# A nanobody against a Pseudoalteromonas GIY-YIG protein

The target was a GIY-YIG domain-containing protein from Pseudoalteromonas, possibly just one domain of it. The site centered on a β-strand flanked by helices and loops. All structures and changes in binding described here were computed from modelled complexes, and none was measured.

Target sequence: MAINSSKQENNQADTPQAMWFVYIVQTRLGHWYIGISTDVLKRFEQHQLGRGAKNLRGKQPLTLVFSTPVGNRSEATKLEIALKKLTKKQKQTWCERHQQVNYQHQATMQLNFADLMPN

Starting nanobody, numbered sequentially along the chain: QVQLQESGGGLVQAGDSLRLSCAASGRNVKYYTLGWFRQAPGKEREFVAASGLNTYYADSVKGRFTISRNNAKNTVYLQMNSLKPEDTAVYYCVAILGGYLAGRSFNGAGAYWGQGTQVTVSS

Predicted complex (target, then binder):
């Protein structure tokens, strides 16, 4: 969901209507960072400018590897936690599996939170 | 919000070439995976090609189609060579935030689609 960038963190990031995304950032040295946000592009640009997460500072240039809507904050947090437990190779396989399914069968089927959870 | 507009479709004969363009506006697309899907009459929309962290092609178009992009112009292209009647379809441009083209978008929130351009290949 595209979010209007004007004052989007109007202290309402946890409203019932907010769509939460999970996203993955790759650092210059190839390490992967998992985060959640209601506005991934804005948050990623903050990271790129060195104004975001402390553990990403000094590791630019960053690459935005993956971004997907998940649902409410609780669902996005659960997915974030599950993905953080994976190795980098397992995270890469998870990303490619979602691309492969989309490429091989149907582009129009919607994925929900249960479909996104790693096995 | 990203808006996508395809162009370059038309009626051609088998063996001909066409180049599709997709111009994006609203956001800089350099952090997006850009891709092409197509839908023939009576069929489901199917993947054609994507340009993100990696480049992927459907098996049916490998060797004939080439995807490319110009981030400075916010544009993605599809060069289609050796066209066949089975390539007849409406071709849609898609943009998804991130370096991978995520699977199916959750309720459409993660993907932006163009309106499509018709490609017709006569035998």
């Amino acid at each position: 969901m595209a979010i209007n960038s004007s004052k989007q963190e109007n202290n309402q990031a946890d409203t019932p209507q907010a769509m939460w995304f999970v996203y993955i950032v790759q650092t210059r040295l190839g390490h992967w960072y998992i985060g959640i946000s209601t506005d991934v592009l804005k948050r990623f640009e903050q990271h790129q400018l060195g104004r975001g997460a402390k553990n990403l500072r000094g590791k630019q240039p960053l690459t935005l590897v993956f971004s997907t809507p998940v649902g409410n904050r609780s669902e996005a947090t659960k997915l974030e936690i599950a993905l953080k437990k994976l190795t980098k190779k397992q995270k890469q396989t998870w990303c490619e599996r979602h691309q492969q399914v989309n490429y091989q069968h149907q582009a129009t089927m919607q994925l929900n939170f249960a479909d996104l959870m790693p096995n | 919000q990203v808006q996508l507009q395809e162009s370059g479709g038309g009626l051609v004969q088998a063996g001909d070439s066409l180049r599709l363009s997709c111009a994006a506006s609203g956001r800089n697309v350099k952090y997006y995976t850009l891709g092409w899907f197509r839908q023939a009459p009576g069929k489901e929309r199917e993947f054609v090609a994507a340009s993100g962290l990696n480049t992927y092609y459907a098996d049916s178009v490998k060797g004939r189609f080439t995807i490319s992009r110009n981030n400075a112009k916010n544009t993605v292209y599809l060069q289609m060579n050796s066209l066949k009647p089975e390539d007849t379809a409406v071709y849609y441009c898609v943009a998804i935030l991130g370096g991978y083209l995520a699977g199916r978008s959750f309720n459409g929130a993660g993907a932006y689609w163009g309106q499509g351009t018709q490609v017709t290949v006569s035998s």

CDR3 dominated the starting interface. Its Gly99 and Tyr100 made backbone hydrogen bonds to the target strand around Val65, while Arg27 and Tyr31 of CDR1 rested against target Leu41. Each mutant was built on, and compared with, the best design so far, called the template.

## The hydrophobic patch and the strand edge

L97A/L101I altered two CDR3 leucines. Leu97 sat in a patch formed by target Val40, Leu41, Leu64 and Ser67, and Leu101 lay against target Gln99 and Tyr103. The predicted effect was strongly negative, and no reliable binding mode emerged. Alanine probably left the patch underfilled, although the isoleucine may also have contributed.

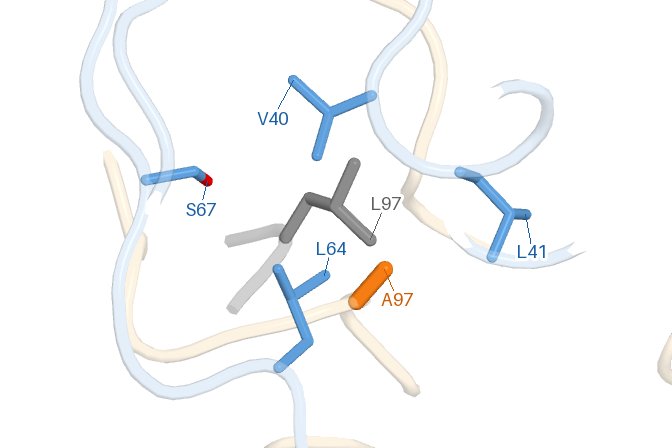
L97A beside target Val40, Leu41 and Leu64, with the old side chain gray, the new one orange and target residues blue. Only one of the repeated predictions is pictured each time, with dashes for its possible hydrogen bonds; a bond that most other predictions lack is treated as absent in the text.

L97M/G103L/A109M put methionine in the same patch and enlarged Gly103, which grazed target His98 and Gln99, and Ala109, which grazed target Phe21 and Pro69. By the model, this mutant was far less likely to bind. Its placement was uncertain, so crowding by the added bulk was only a possible explanation.

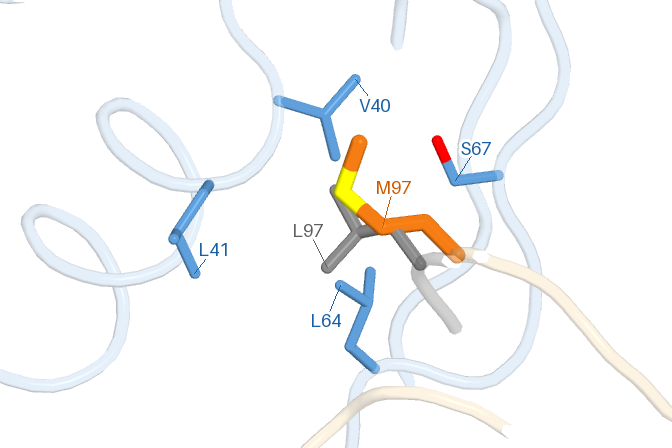
L97M overlaid on the template's pose, near target Val40, Leu41 and Leu64.

In G99K/A102V, the original glycine was hydrogen-bonded to the backbone of target Leu64 and Val65, and the alanine touched target Phe66. The pair was computed to be unfavorable. With no dependable complex to inspect, the contacts offered no explanation, and neither mutation could be blamed individually.

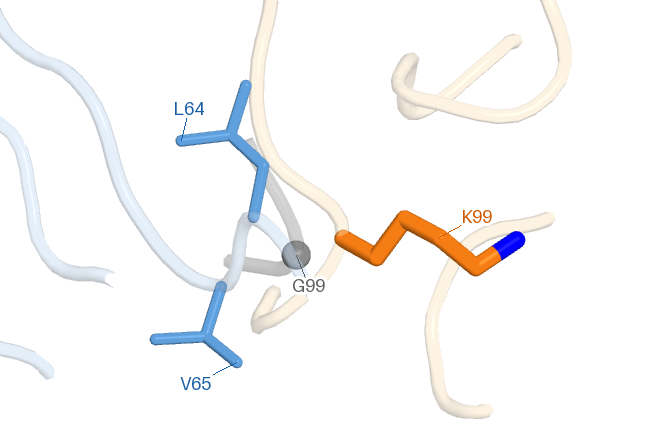
G99K next to target Leu64 and Val65.

## The C-terminal half of CDR3

G103F/G108V/G110T replaced three glycines. Gly103 lay at the fringe of target His98 and Gln99, Gly108 had no consistent partner, and Gly110 brushed target Pro69. These mutations were expected to reduce affinity sharply, and the nanobody could not be placed with confidence. The loop may have needed the small size or backbone freedom of at least one glycine.

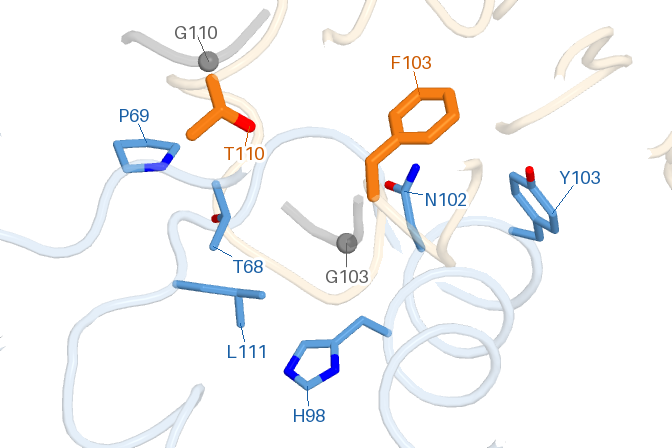
G103F/G110T on the template's pose, with target Pro69, His98 and Tyr103.

F106I/N107T/A109I changed residues with little direct involvement: Phe106 had no stable contact, Asn107 skimmed target Gln110, and Ala109 skimmed target Phe21 and Pro69. The combination was predicted to be very harmful and gave no well-defined complex. All three replacements were β-branched, which might have distorted the loop.

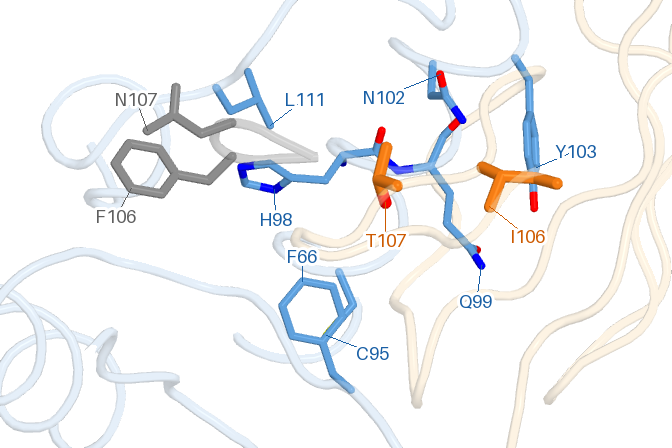
F106I/N107T on the template's pose, with target Phe66, His98 and Leu111.

G99K/G103A/S105T combined a change at Gly99, on the target strand, with an added methyl group at each of two peripheral sites. Gly103 lightly touched target His98 and Gln99, as Ser105 did target Met109 and Gln110. The predicted effect was strongly positive, and this mutant became the template.

Lys99 kept the backbone bond to target Val65 and lay against both that residue and target Thr63. Ala103 bonded to the backbone of target His98 and packed against target Gln99 and Tyr103, while Thr105 remained loosely engaged. The nanobody also shifted, bringing framework Phe37 and Phe47 onto target Gln100 and giving up contacts that included binder Leu53 with target Val65. Better anchoring of CDR3 plausibly explained the gain, though no single mutation could be credited.

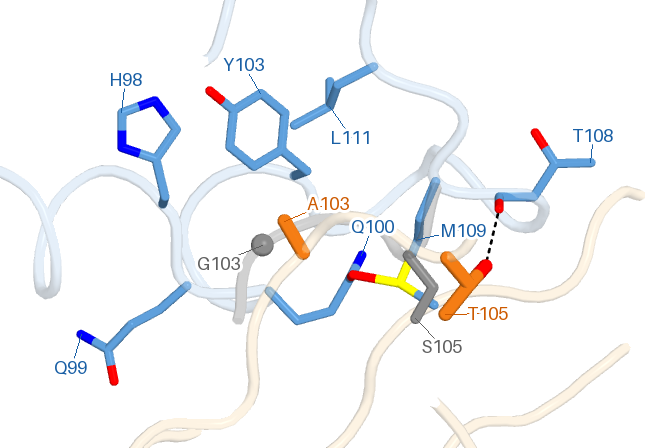
G103A/S105T among target His98, Gln99, Tyr103 and Met109.

## CDR2, CDR3 and the target's loops

D59H/L101V/R104Y involved three hydrogen-bonding residues. The backbones of Asp59 in CDR2 and Leu101 bonded to target Gln104 and Gln100, respectively, and Arg104 reached the backbone of target Pro69, Val70 and Leu111. The mutant was computed to be highly unfavorable and lacked a trustworthy pose. One likely cost was that tyrosine could not reproduce the spread of hydrogen-bond donors on arginine.

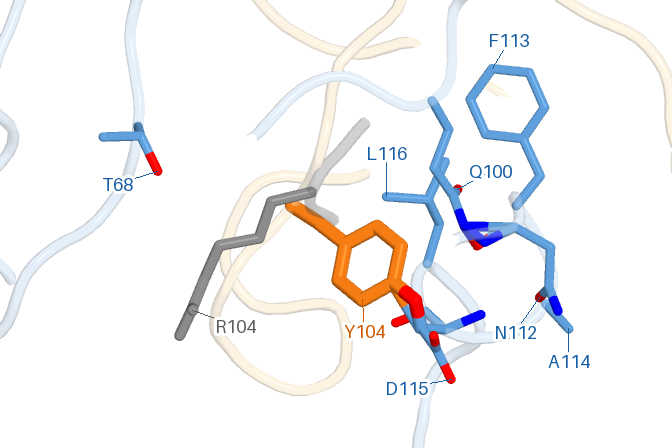
R104Y with target Thr68, Gln100, Phe113 and Leu116.

D59A/G98F/K99F changed Asp59, next to target Gln104, and two residues along the strand. Gly98 skirted target Leu64 to Phe66, and Lys99 covered target Thr63 and Val65. Affinity was expected to fall steeply. No clear binding mode remained, perhaps because adjacent phenyl rings obstructed the close approach needed for backbone pairing.

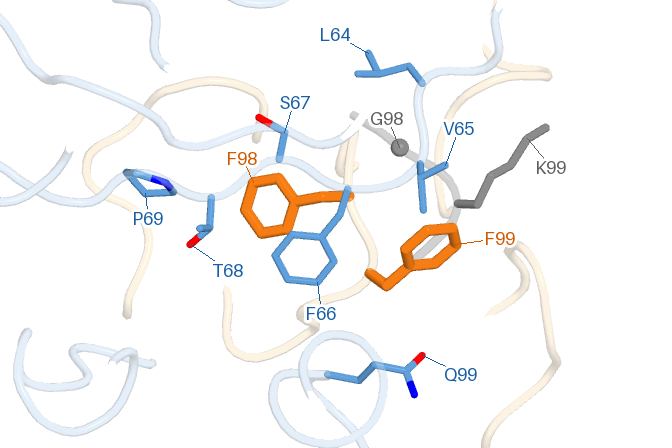
G98F/K99F on the template's pose, along target Leu64 to Pro69.

A58L/T105L/G110L placed leucines at glancing contacts: Ala58 by target Gln104, Thr105 by target Pro69 and Thr108 to Gln110, and Gly110 by target Phe21 and Pro69. The model made binding much less likely and settled on no convincing orientation. At least one of these sites may have had less room than its light contacts suggested.

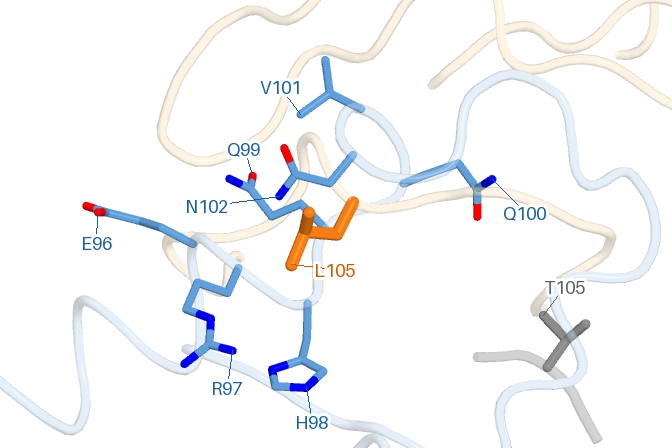
T105L on the template's pose, with target Glu96 to Asn102.

## Between the strand and the helices

Y100D/G110R introduced charges at Tyr100, which bridged target Val65 and Phe66 to Cys95, Glu96 and Gln99, and at Gly110, near target Phe21 and Pro69. The predicted effect was severely negative, leaving the complex unresolved. Aspartate would have removed a broad packing surface and might have been repelled by target Glu96, though the arginine could also have interfered.

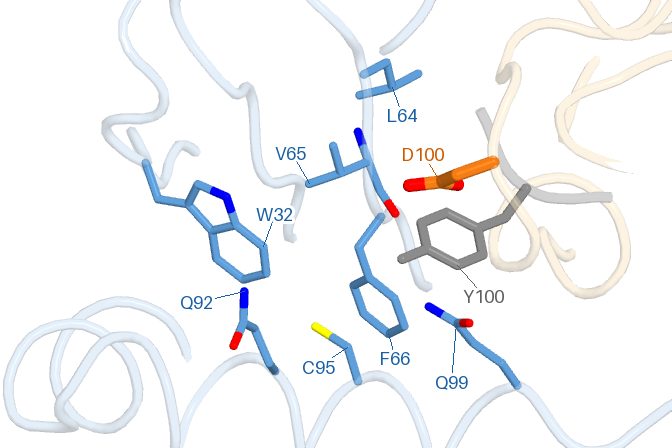
Y100D with target Val65, Phe66, Cys95 and Gln99.

G98R/Y100H/G110S gave that bridging position a smaller ring and replaced the glycines bordering the target strand and target Pro69. This set was predicted to be very harmful, and no credible pose was found. Histidine may have been too small and polar, or the loop may have missed its glycines.

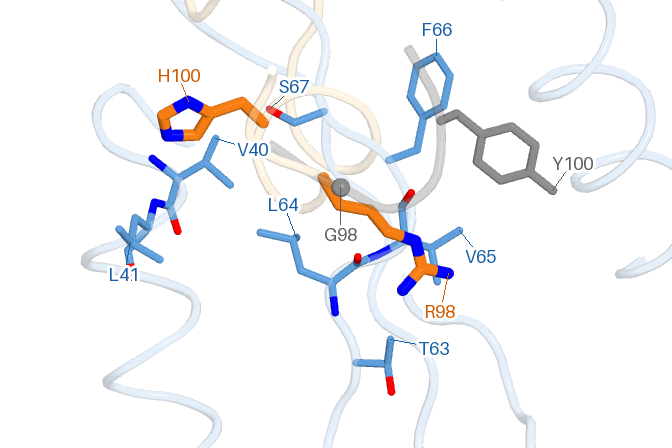
G98R/Y100H on the template's pose, with target Val40, Leu41 and Thr63 to Ser67.

I96S/A102V changed Ile96, in marginal contact with target Ser67, and Ala102, which rested on target Phe66. The pair was expected to enhance affinity greatly and was carried forward as the template. Ser96 made no persistent contact, while Val102 stayed on target Phe66. Binder Leu101 gained a backbone hydrogen bond to target Gln99 and packing against target Val101, and binder Ala103 bonded to target Gln100, from which framework Phe37 and Phe47 withdrew.

Valine may have covered the aromatic ring better, or serine may have let the loop settle. Notably, this template contained G99K/A102V, which had been unfavorable in the starting sequence, so the pair's effect apparently depended on its neighbors.

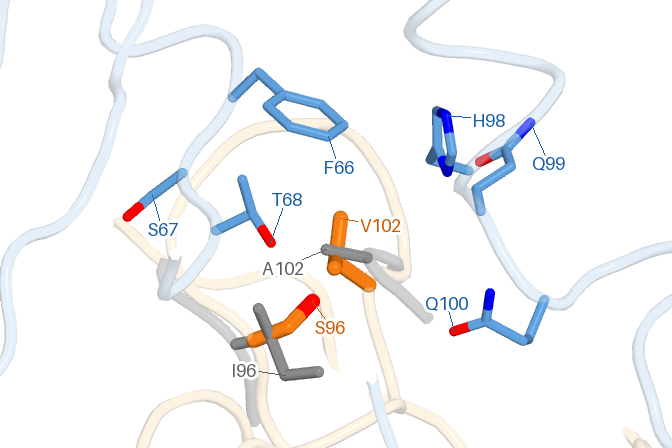
I96S/A102V with target Phe66, Ser67, Gln99 and Gln100.

In Y56H/L97M, the CDR2 tyrosine had leaned on target Val101, and Leu97 had filled its patch of target Val40, Leu41, Leu64 and Ser67. The change was computed to be unfavorable. His56 still met target Val101, but Met97 no longer reached target Ser67. Binder Leu101 lost its hold on target Gln99 and Val101, and binder Phe106 its packing on target Leu111. Either the flexible methionine or the smaller ring could have loosened the seating of CDR3.

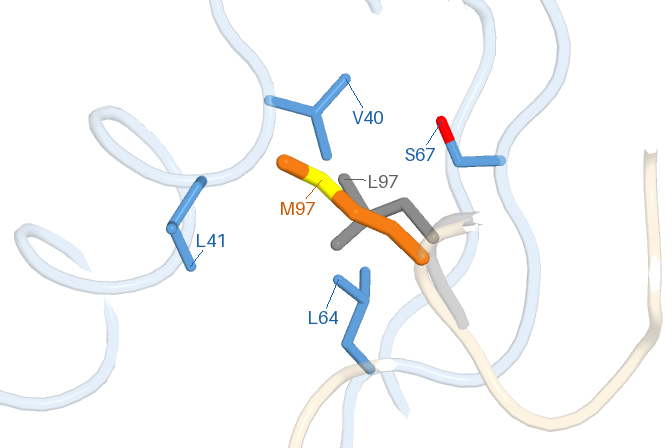
L97M against target Val40, Leu41, Leu64 and Ser67.

## Along the CDR3 contact surface

L97A/L101S shortened Leu97 in the hydrophobic patch and Leu101, which touched target Val101 and bonded through its backbone to target Gln99 and Gln100. Binding became far less likely, by the model, with no reliable placement. As with the earlier mutant containing L97A, lost nonpolar surface was the probable cause.

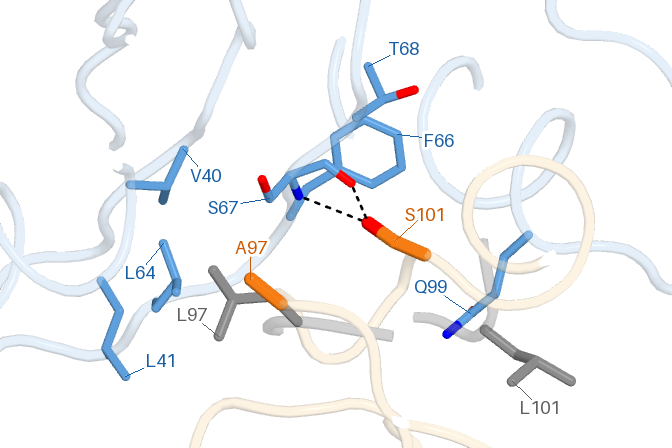
L97A/L101S with target Val40, Leu41, Leu64 and Gln99.

Y100L/R104G removed the ring spanning target Phe66 and Cys95, along with the arginine that now lay against target Gln100 and Met109 to Leu111. A large reduction in affinity was expected, and the interface was no longer well defined. Leucine probably could not match the ring's reach, and glycine offered no side chain for packing.

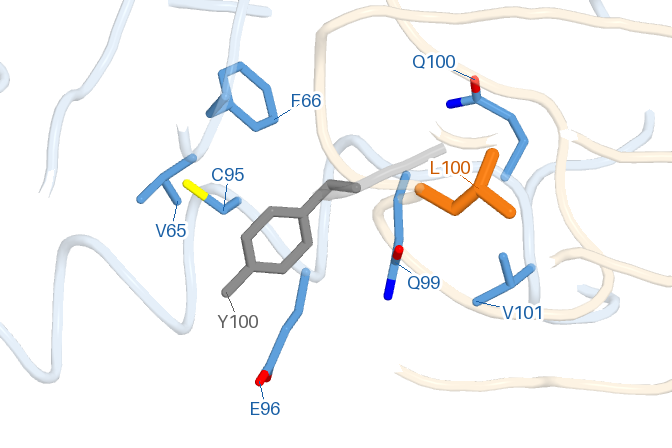
Y100L on the template's pose, with target Val65, Phe66, Cys95 and Glu96.

L97V/R104P/T105V changed the leucine in the patch, the same arginine, and Thr105, whose backbone now paired with target Met109 and Leu111. Together they were computed to be highly unfavorable, yielding no dependable pose. Valine may have been too short at position 97, and proline, with its restricted backbone and missing amide hydrogen, could have disrupted the nearby hydrogen bonds.

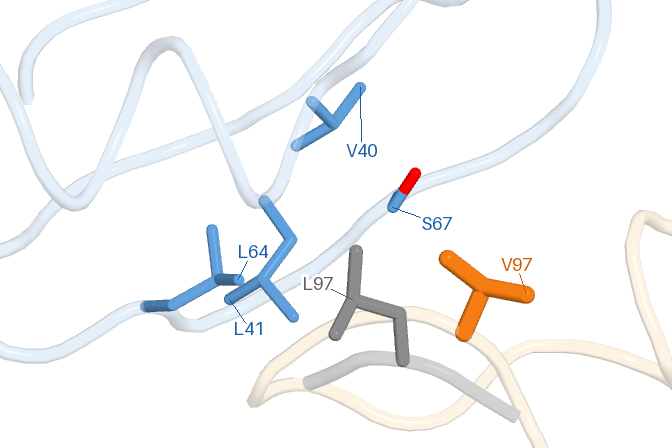
L97V on the template's pose, beside target Val40, Leu41 and Leu64.

K99G/A103G restored two starting glycines, where Lys99 had contacted target Thr63 and Val65 and Ala103 had contacted target Gln100. The reversion was predicted to be very harmful, and the binding mode became uncertain. At least one of these side chains therefore seemed important, through packing or by limiting loop flexibility. The earlier G99K/A102V mutant had also combined Val102 with Gly103, hinting that the valine needed Ala103 beside it.

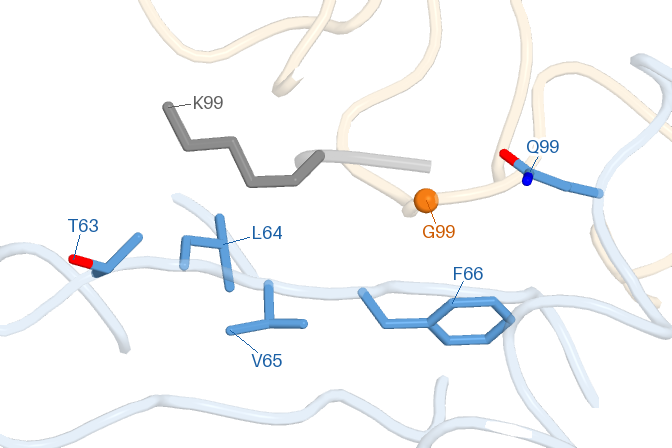
K99G on the template's pose, along target Thr63 to Phe66.

## The whole interface

The best design carried I96S/G99K/A102V/G103A/S105T and was, by the model, far more likely to bind than the starting nanobody.

Final sequence: QVQLQESGGGLVQAGDSLRLSCAASGRNVKYYTLGWFRQAPGKEREFVAASGLNTYYADSVKGRFTISRNNAKNTVYLQMNSLKPEDTAVYYCVASLGKYLVARTFNGAGAYWGQGTQVTVSS

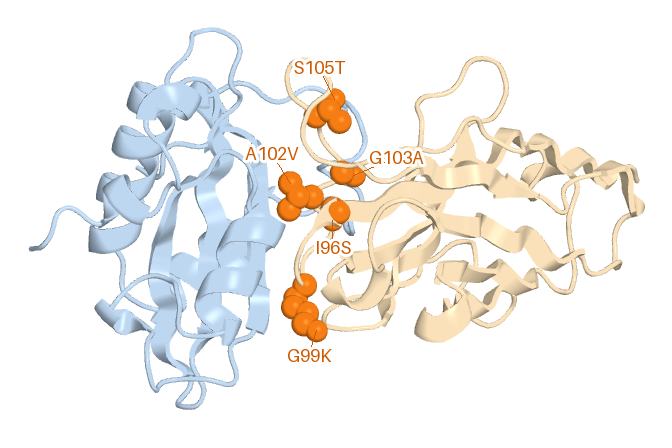
The final complex, with the target pale blue, the nanobody pale orange and side chains that differ from the start as orange spheres.

The predictions favored a CDR3 that paired its backbone with the target at Val65, Gln100, Met109 and Leu111. Among binder side chains, they favored leucine at 97 for the patch around target Leu41, lysine at 99 along the strand, and tyrosine at 100 between strand and helix. Nonpolar Leu101 and Val102 covered target Val101 and Phe66, respectively, followed by a small Ala103 and a long Arg104 against the target's loops. Binder Tyr31, Tyr56 and Phe106 added aromatic packing around this core.

The predictions disfavored combinations that shrank the binder's Leu97, Tyr100, Leu101 or Arg104, put large side chains at 98, 103 or 108 to 110, or returned both 99 and 103 to glycine. Because every mutant carried several changes, these preferences applied to residues in combination and may not hold one at a time.